An arginine on a loop, two places along from a lysine, marked the site that this antibody Fv was designed to cover. The target was the tRNA-binding domain of the phenylalanine–tRNA ligase beta subunit from Nitratidesulfovibrio vulgaris. All structures and binding effects here were computed, not measured, and could be mistaken.

Target sequence: FDAIEPIVVGHVVSRERHPEADKLSVCKVDVGQGEPLDIVCGAPNVAAGQRVPVALVGTTMPGGMVIKKAKLRGQPSHGMICSERELGLGEDHDGIMVLPESFRIGARLV

Starting design: VH: QITLKESGPTLVKPTQTLTLTCTVSGFLVMNRWINWIRQPPGKALEWLGVILYFDDKFYNAAFMSRLTITKDNSKNQVVLTMNNMDPVDTATYYCARGGGEDDEDIFGYWGQGTLVTVSS VL: DIQMTQSPSSLSASVGDRVTITCKASQDVSDYLAWYQQKPGKAPKLLIYDASNRFTGVPDRFSGSGYGTDFTFTISSLQPEDIATYFCQQSKGDPITFGQGTKLEIK

A model of the two together, with the target as the first chain:
């Protein structure tokens, strides 16, 4: 049986490019659970102020991958900002999915 | 027991495309990042690139124009494709995985390596 | 790319000696620095990560220290099985880069 942790609405509080790894963004993402999460993102369109779908550590994604914490180029990552394709909602994987600002931070998407 | 093993041709001609397969056991490729690293004879290791959980990839800029890394979760395999091979690409090619539970940049598990010679 | 320069390029020592190898980065890598052992015809073996932490199963005669650009790897009491080439590796910047290696021999 699928023990799926929720995909939740996050708010990108800050986004900085990694100084030594230009394709990586170091984000702080508020998911309504206290301190913002540190998330490393490789998508070109991530920006501060966005509402985004966040897969929390422990979430099983479509296809069976389990999100785990990671460290990449010295930066911790405690979740994943998802694209349409990663959520099974479309074919777009060129960037992260941006949600309307009306979506409430911390709300479950599925 | 975690193992990785590289397989593919040991001799290619200049301009040909190299295809190498990394077959792993003891873990699922869908749950870990797999790196490709090569070592020219007598020289330092060179990191080529990495494939993440999905099809996300980071390539060394020096190789990115001719390098593709893909994976097949059903076969528990990762595939390196490198176009337009040249004699300077002669090296032992390794696949490698992060050693720690959450650190993917320290390579605790390596395949045995496969020497690929590029010559006429 | 961040250049990793090791010193010395080769070294001879006796069993029981303390051996020290240095690694210098061309720019700050914080403590994102690893050390590997590689024997001829074999894949590298991870010894030290985050500059000073021993990887699982690594004997405590192996140690590392440093921060920023200057790093030291030490074997406190050389054993016959420690004949190998030793490399440093940085993982702060893309691409990941390795030192050219230090060849260690027993005299």
């Amino acid at each position: 049986f699928d023990a799926i942790e929720p995909i939740v609405v996050g708010h990108v509080v800050s986004r900085e490019r990694h100084p030594e790894a230009d394709k990586l963004s170091v984000c702080k993402v508020d998911v309504g659970q206290g301190e913002p999460l540190d998330i490393v993102c490789g998508a070109p369109n991530v920006a501060a102020g966005q509402r985004v779908p966040v897969a929390l550590v422990g979430t099983t994604m479509p296809g069976g991958m389990v999100i785990k914490k990671a460290k990449l180029r010295g930066q911790p990552s405690h979740g994943m900002i998802c694209s349409e394709r990663e959520l099974g909602l479309g074919e777009d994987h060129d960037g992260i999915m941006v949600l309307p600002e009306s979506f409430r931070i911390g709300a479950r998407l599925v | 027991q975690i193992t990785l093993k590289e397989s593919g041709p040991t001799l290619v001609k200049p301009t040909q495309t190299l295809t190498l397969t990394c077959t792993v056991s003891g873990f699922l490729v869908m749950n870990r990042w797999i790196n490709w690293i090569r070592q020219p004879p007598g020289k330092a290791l060179e990191w080529l690139g990495v494939i993440l959980y999905f099809d996300d990839k980071f390539y060394n800029a020096a190789f990115m124009s001719r390098l593709t890394i893909t994976k097949d979760n059903s076969k528990n395999q990762v595939v390196l494709t490198m176009n337009n091979m040249d004699p300077v690409d002669t090296a032992t090619y390794y696949c490698a995985r992060g050693g720690g539970e959450d650190d993917e940049d320290i390579f605790g598990y390596w395949g045995q390596g496969t020497l690929v010679t590029v010559s006429s | 790319d961040i250049q990793m320069t090791q010193s010395p390029s080769s070294l001879s020592a006796s069993v029981g000696d303390r051996v020290t190898i240095t690694c210098k980065a061309s720019q700050d890598v914080s403590d994102y620095l690893a050390w590997y052992q590689q024997k001829p015809g074999k894949a590298p073996k991870l010894l030290i990560y985050d500059a000073s932490n021993r990887f699982t199963g690594v004997p405590d005669r192996f140690s590392g220290s440093g921060y920023g650009t200057d790093f030291t790897f030490t074997i406190s009491s050389l054993q016959p099985e420690d004949i190998a080439t030793y490399f440093c590796q940085q993982s702060k910047g893309d691409p990941i880069t390795f030192g050219q290696g230090t060849k260690l021999e027993i005299k």

Numbering ran sequentially along each chain, with binder residues labelled VH or VL. In the starting model, that arginine, target R73, formed salt bridges with VH D105 and VL D94, while the lysine, target K71, paired with VH D103 and VL D50. Aromatic residues of CDR-H2 lay against target M65, M80 and L24. Each trial was built on the running best, initially the starting design.

Trial 1 introduced VH D103Y+E104Q, removing two adjacent acids from CDR-H3. The aspartate had lain against target K71 in a salt bridge, while the glutamate only grazed that lysine. Against the target, this form was predicted to perform far worse than the running best. No reliable complex emerged. Lost negative charge or the bulk of the tyrosine may have upset the loop, but the two mutations were not separated.

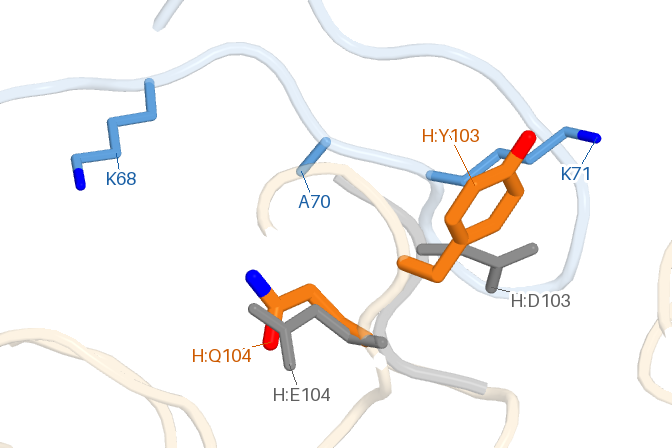
VH D103Y+E104Q beside target K68, A70 and K71, with old side chains in gray, new ones in orange and target residues in blue. Here and below, any dashes link polar atoms that lie close in one sampled model; some don't hold up in repeat predictions, and the text doesn't count them.

Trial 2, VL I96V, shortened a CDR-L3 side chain that rested on target R73. The mutation appeared inconsequential for predicted binding and was not kept. Valine still reached the arginine, suggesting that the extra methyl group was dispensable. Elsewhere, VL D94 lost its packing against target R73, and VH F58 picked up target G42.

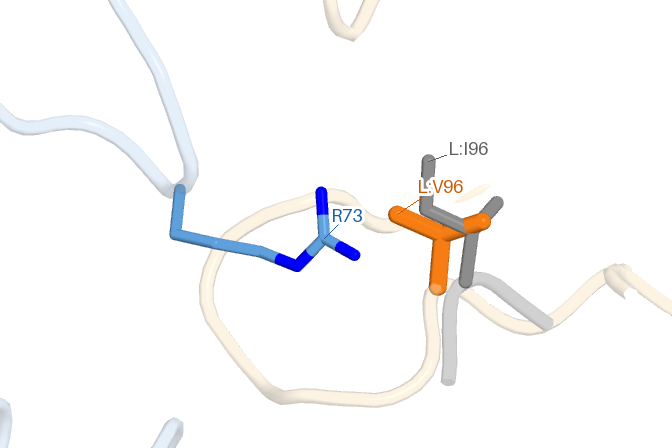
VL I96V next to target R73.

Trial 3 combined VL Y32Q+D94L. The CDR-L1 tyrosine had covered target K71 and G74, hydrogen-bonding to the glycine's backbone. The CDR-L3 aspartate had touched target A21, formed a salt bridge with target R73 and shared a backbone hydrogen bond with target E20. The predicted consequence was greatly weakened binding. The Fv could not be placed with confidence. Leucine cannot balance an arginine's charge, which made it a plausible cause, although the glutamine may have contributed.

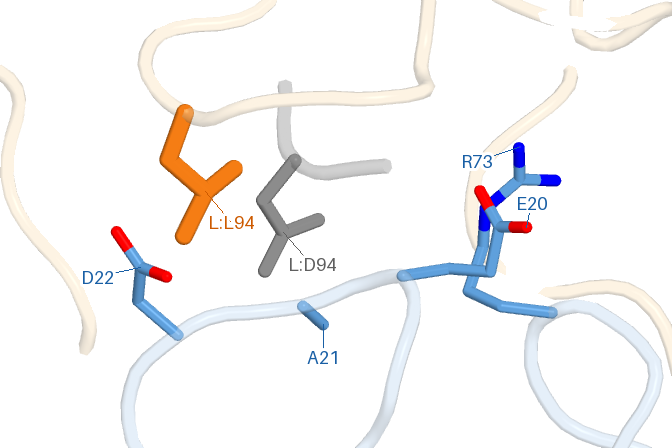
VL D94L among target E20, A21, D22 and R73.

Trial 4, VL D94R, reversed the charge of that same partner of target R73 and changed nothing else. The variant showed poorer computed binding. Its position on the target was too uncertain to assign contacts. As with leucine, the acid needed for the salt bridge was gone, and here the replacement could also have repelled the target's arginine.

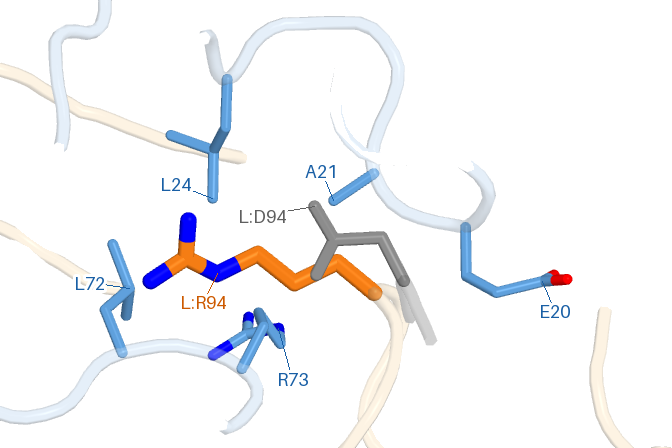
VL D94R, laid onto the earlier design's pose, near target E20, A21, L24, L72 and R73.

Trial 5 made two conservative mutations, VH Y53F+E101D. The CDR-H2 tyrosine had leaned on target M65, and the CDR-H3 glutamate had no lasting contact. Following these changes, the modelled complex showed essentially unchanged binding, and the running best stood. Phenylalanine kept the methionine contact, so the hydroxyl seemed unnecessary, and the new aspartate merely brushed target K68.

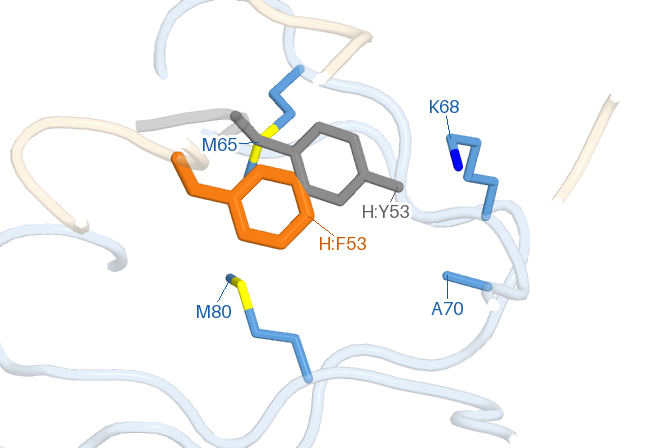
VH Y53F with target M65, K68, A70 and M80.

Trial 6, VH E104Y, put an aromatic ring in place of the CDR-H3 glutamate that skimmed target K71. Predicted affinity was diminished versus the running best. With no dependable model of the complex, contacts could not explain the loss. Since the glutamate had done little at the interface, the ring may have crowded or reshaped the loop.

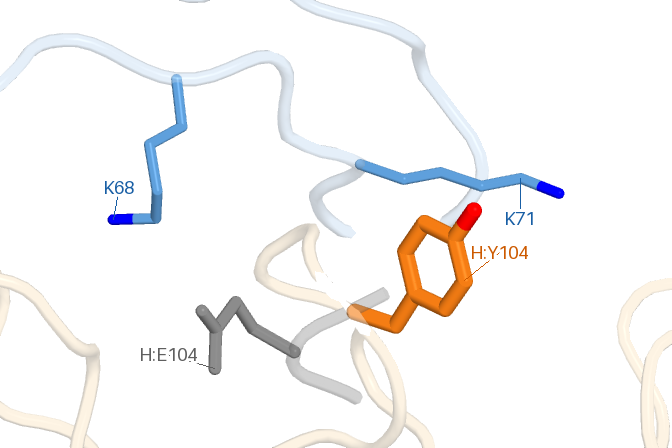
VH E104Y near target K68 and K71.

Trial 7 was VH D105Y. This CDR-H3 aspartate had sat against target L72 and R73, holding the arginine through both a salt bridge and a hydrogen bond to its backbone. The tyrosine form was predicted to perform far worse against the target than the running best. No clear binding arrangement was found. A large neutral ring probably could not replace a short carboxylate that served both the side chain and the main chain of the arginine.

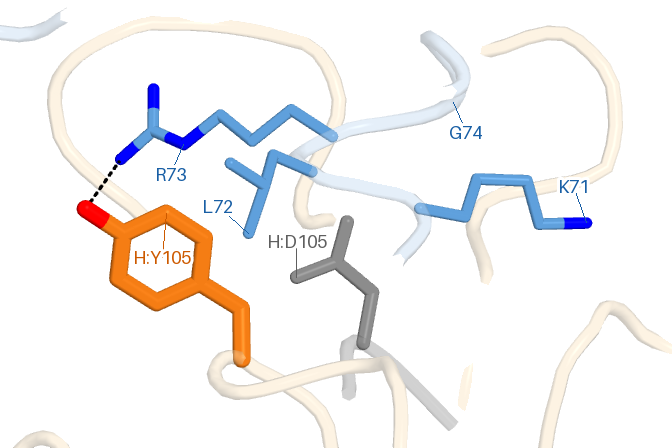
VH D105Y beside target K71, L72, R73 and G74.

Trial 8 paired VH Y53F+VL K92G, altering the ring on target M65 and a CDR-L3 lysine that lay against target E20. The pair appeared to matter little for predicted binding and was set aside. Phenylalanine again met target M65, now joined by VH M30. Glycine made only glancing contact with target H18, E20 and R73, and VL Q27 lost its hydrogen bond to target E20. Side-chain contacts with that glutamate therefore seemed to contribute little.

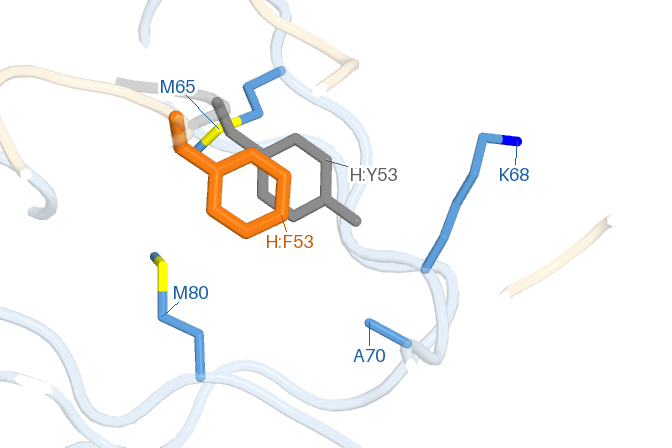
VH Y53F shown against target M65, K68, A70 and M80.

Trial 9, VL Y32T, removed the CDR-L1 ring that covered target K71 and G74. The computed consequence was preserved binding, with no change of running best. Threonine scarcely reached either residue, VH D103 lost its salt bridge to target K71, and VH E104 came to rest on target L72. Neither the ring nor that particular bridge looked essential, which pointed further to VL D94L as the likelier problem in trial 3.

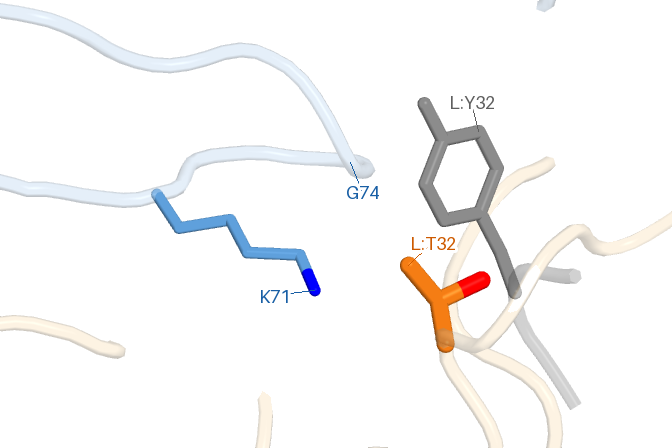
VL Y32T facing target K71 and G74.

Trial 10, VL D50F, replaced the CDR-L2 aspartate that formed the other salt bridge with target K71. This variant showed poorer predicted binding. It yielded no trustworthy placement on the target. A hydrophobic ring offers no countercharge to a lysine's amino group, and the result suggested that this bridge mattered more than the one from VH D103.

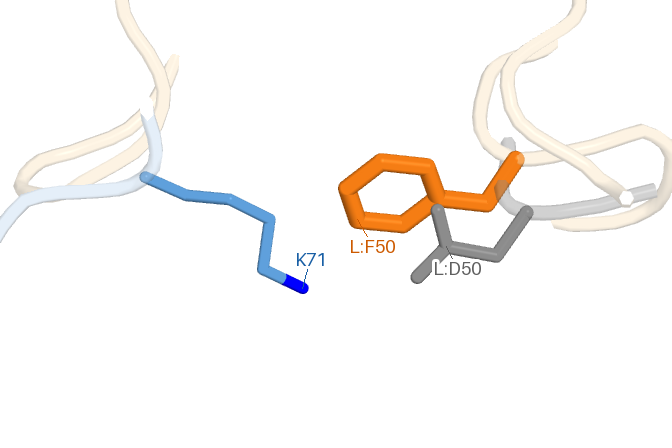
VL D50F next to target K71.

Trial 11 was VH R32Q+VL G93K. The CDR-H1 arginine had been close to the similarly charged target K68, and the CDR-L3 glycine had lightly touched target E20 and R73. Following the mutations, the complex showed about the same computed binding, and neither was kept. Glutamine made no persistent contact, while the lysine lay against target E20, which lost its hydrogen bond from VL Q27. Target M80 passed from VH F54 to VH Y53, and VH N31 and D55 reached target M65 and H93, respectively. Any relief of repulsion was apparently small or offset.

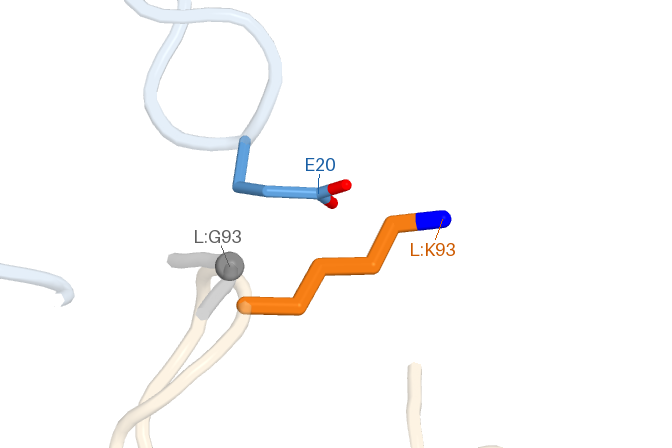
VL G93K beside target E20.

Trial 12, VH Y53W, enlarged the CDR-H2 ring resting on target M65. Predicted affinity was retained from the running best, which stayed in place. Tryptophan spanned both target M65 and M80. There seemed to be room for a larger ring, but no reward for covering more of the methionines.

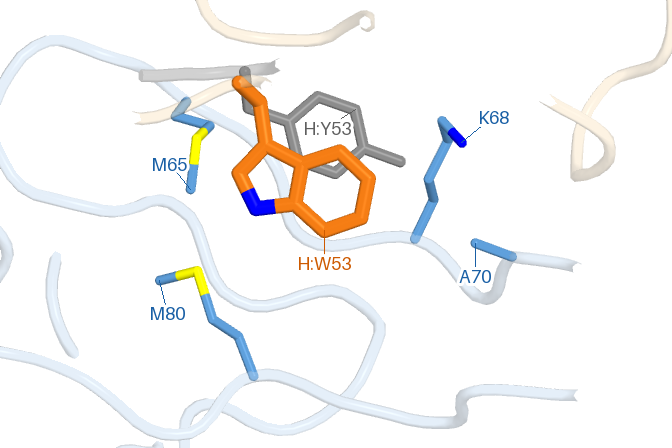
VH Y53W near target M65, K68, A70 and M80.

Trial 13 joined VH F58L+VL Y32D. The CDR-H2 phenylalanine had contacted target L24, and the tyrosine had lain over target K71 and G74. Against the target, this form was predicted to perform better, and it became the running best. Leucine reached both target L24 and L72, and the aspartate formed a salt bridge with target K71. VH D105 and VL D94 lost their packing against target R73 but kept their salt bridges. A closer fit among leucines, a charge pair that threonine could not have offered, or both may have produced the gain.

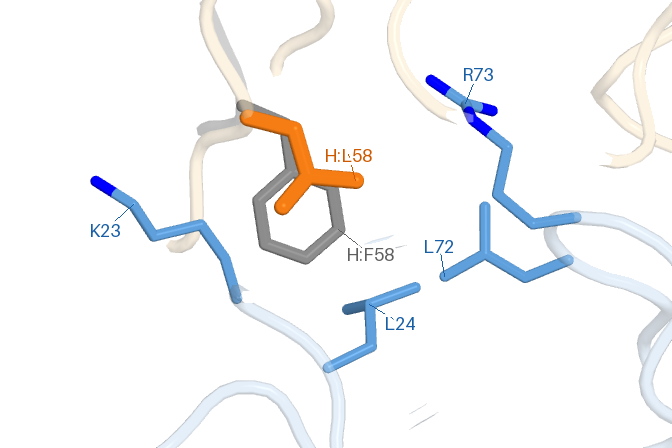
VH F58L among target K23, L24, L72 and R73.

Trial 14 added VH Y53S+F54M to that new design. The tyrosine had touched target M65, and the phenylalanine had nestled among target M61, M65, M80 and E86. The mutations appeared neutral for predicted binding and were not carried forward. Serine still contacted target M65, methionine kept all of the phenylalanine's partners except target M61, and VH N31 gained a hydrogen bond to the backbone of target V66. The flexible methionines of this patch apparently did not require aromatic partners.

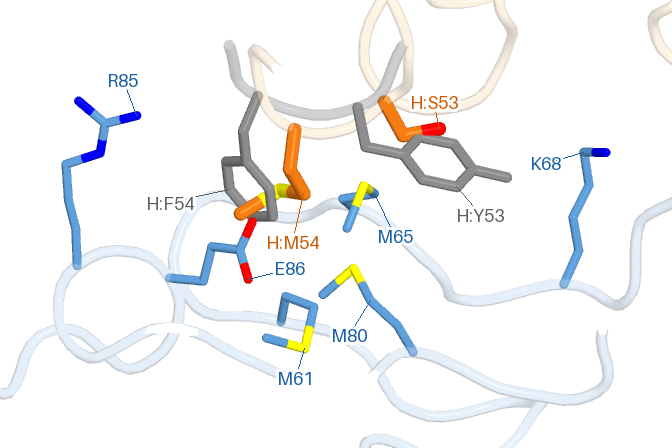
VH Y53S+F54M with target M61, M65, K68, M80, R85 and E86.

Trial 15, VH E104T, placed a small, neutral, branched residue where the CDR-H3 glutamate grazed target K71. The predicted consequence was greatly strengthened binding, making this the running best. Threonine itself hardly touched the lysine, but its neighbours rearranged. The backbone hydrogen bond to target K71 moved from VH D102 to VH D103, which gave up its packing and salt bridge there. VH W33 gained contact with target K71, and VL D94 settled back against target R73. Threonine may have favored a better-fitting loop shape in a way that tyrosine, also neutral, did not.

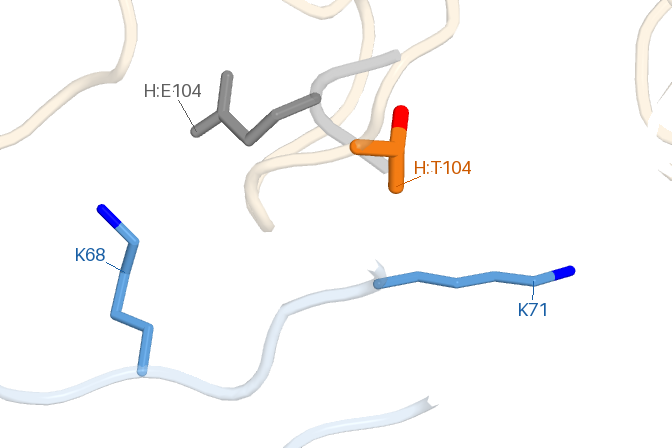
VH E104T near target K68 and K71.

Trial 16, VH D103N+T104E, changed the aspartate whose backbone now bonded to target K71 and returned the lightly touching threonine to glutamate. The variant showed far poorer predicted binding. Asparagine lay against the lysine and glutamate skimmed it, while the backbone bond reverted to VH D102 and VH W33 lost the lysine. This reversal of the previous rearrangement was consistent with threonine shaping the loop, though a cost from the asparagine could not be excluded.

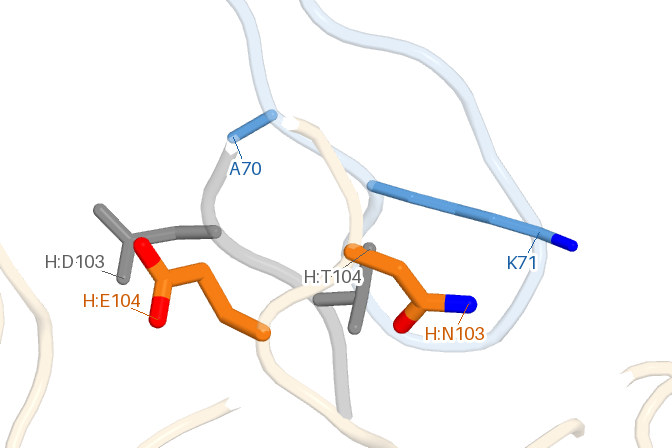
VH D103N+T104E beside target A70 and K71, with the old binder laid onto the new pose.

Trial 17 was VH L58D+D103G. The leucine had bridged target L24 and L72, and the aspartate had supplied the backbone bond to target K71. Following these mutations, the modelled complex showed severely impaired binding. The new aspartate formed a salt bridge with target R73, but glycine held no stable contact and the Fv shifted. VH W33 lost target A70 and K71, while VH N31, Y53 and D56 picked up target M65, M80 and G42, respectively. The added contacts apparently could not make up for lost hydrophobic packing, a more flexible CDR-H3, or both.

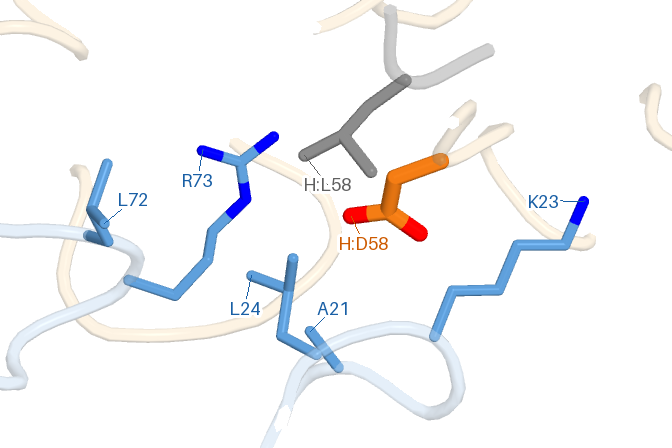
VH L58D among target A21, K23, L24, L72 and R73.

Trial 18 altered CDR-H1 with VH M30R+W33F. The methionine had touched target G64, and the tryptophan had stretched along target A70, K71 and L72. Predicted affinity was sharply diminished versus the running best. Arginine hydrogen-bonded to the backbone of target G63 and lay on target M65, while phenylalanine reached only target A70. Reduced coverage of the strand was a likely cause, although added positive charge near a lysine-rich surface may also have hurt.

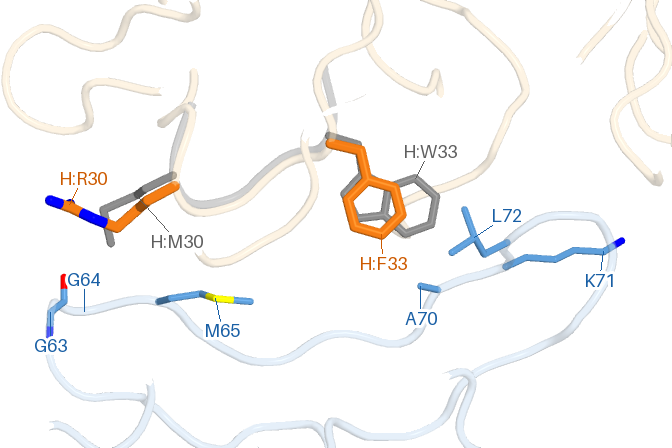
VH M30R+W33F with target G63, G64, M65, A70, K71 and L72.

The best design overall came from trial 15 and carried VH F58L+E104T together with VL Y32D. It was predicted to bind far better than the starting design, and its interface was modelled with confidence.

Final design: VH: QITLKESGPTLVKPTQTLTLTCTVSGFLVMNRWINWIRQPPGKALEWLGVILYFDDKLYNAAFMSRLTITKDNSKNQVVLTMNNMDPVDTATYYCARGGGEDDTDIFGYWGQGTLVTVSS VL: DIQMTQSPSSLSASVGDRVTITCKASQDVSDDLAWYQQKPGKAPKLLIYDASNRFTGVPDRFSGSGYGTDFTFTISSLQPEDIATYFCQQSKGDPITFGQGTKLEIK

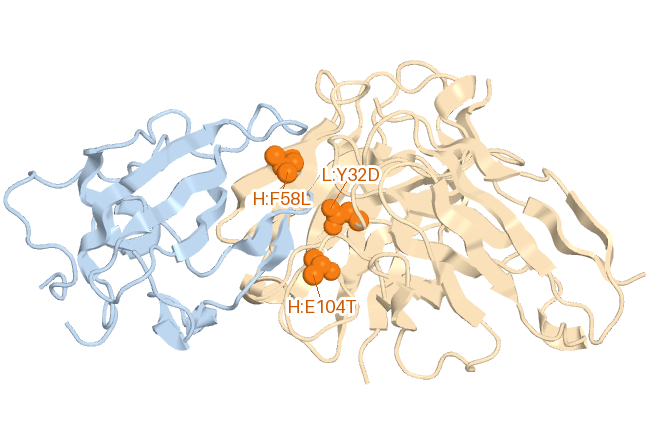
The whole final complex, with the target in pale blue, the binder in pale orange and the side chains that differ from the start as orange spheres.

For this target, the predictions favored short acidic side chains around its two central basic residues: VH D105 and VL D94 at target R73, and VL D50, joined by VL D32, at target K71. They favored hydrophobic coverage alongside those charges, with the broad ring of VH W33 over target A70 to L72 and VH L58 against target L24 and L72, although the evidence for these two residues and for VL D32 came from paired mutations. In CDR-H3 they preferred threonine at VH 104, with VH D103 retained and bonding through its backbone to target K71.

The methionine patch accepted varied side chains at VH 53 and methionine at VH 54, and the mutations tried at VL 92, 93 and 96 made little computed difference. The predictions argued against replacing VH D105, VL D94 or VL D50 with hydrophobic or aromatic residues, reversing the charge at VL 94, or putting a bulky ring at VH 104. Less certainly, they also argued against altering VH D103, shrinking VH W33 or placing a charge at VH 58, even one that gained a salt bridge.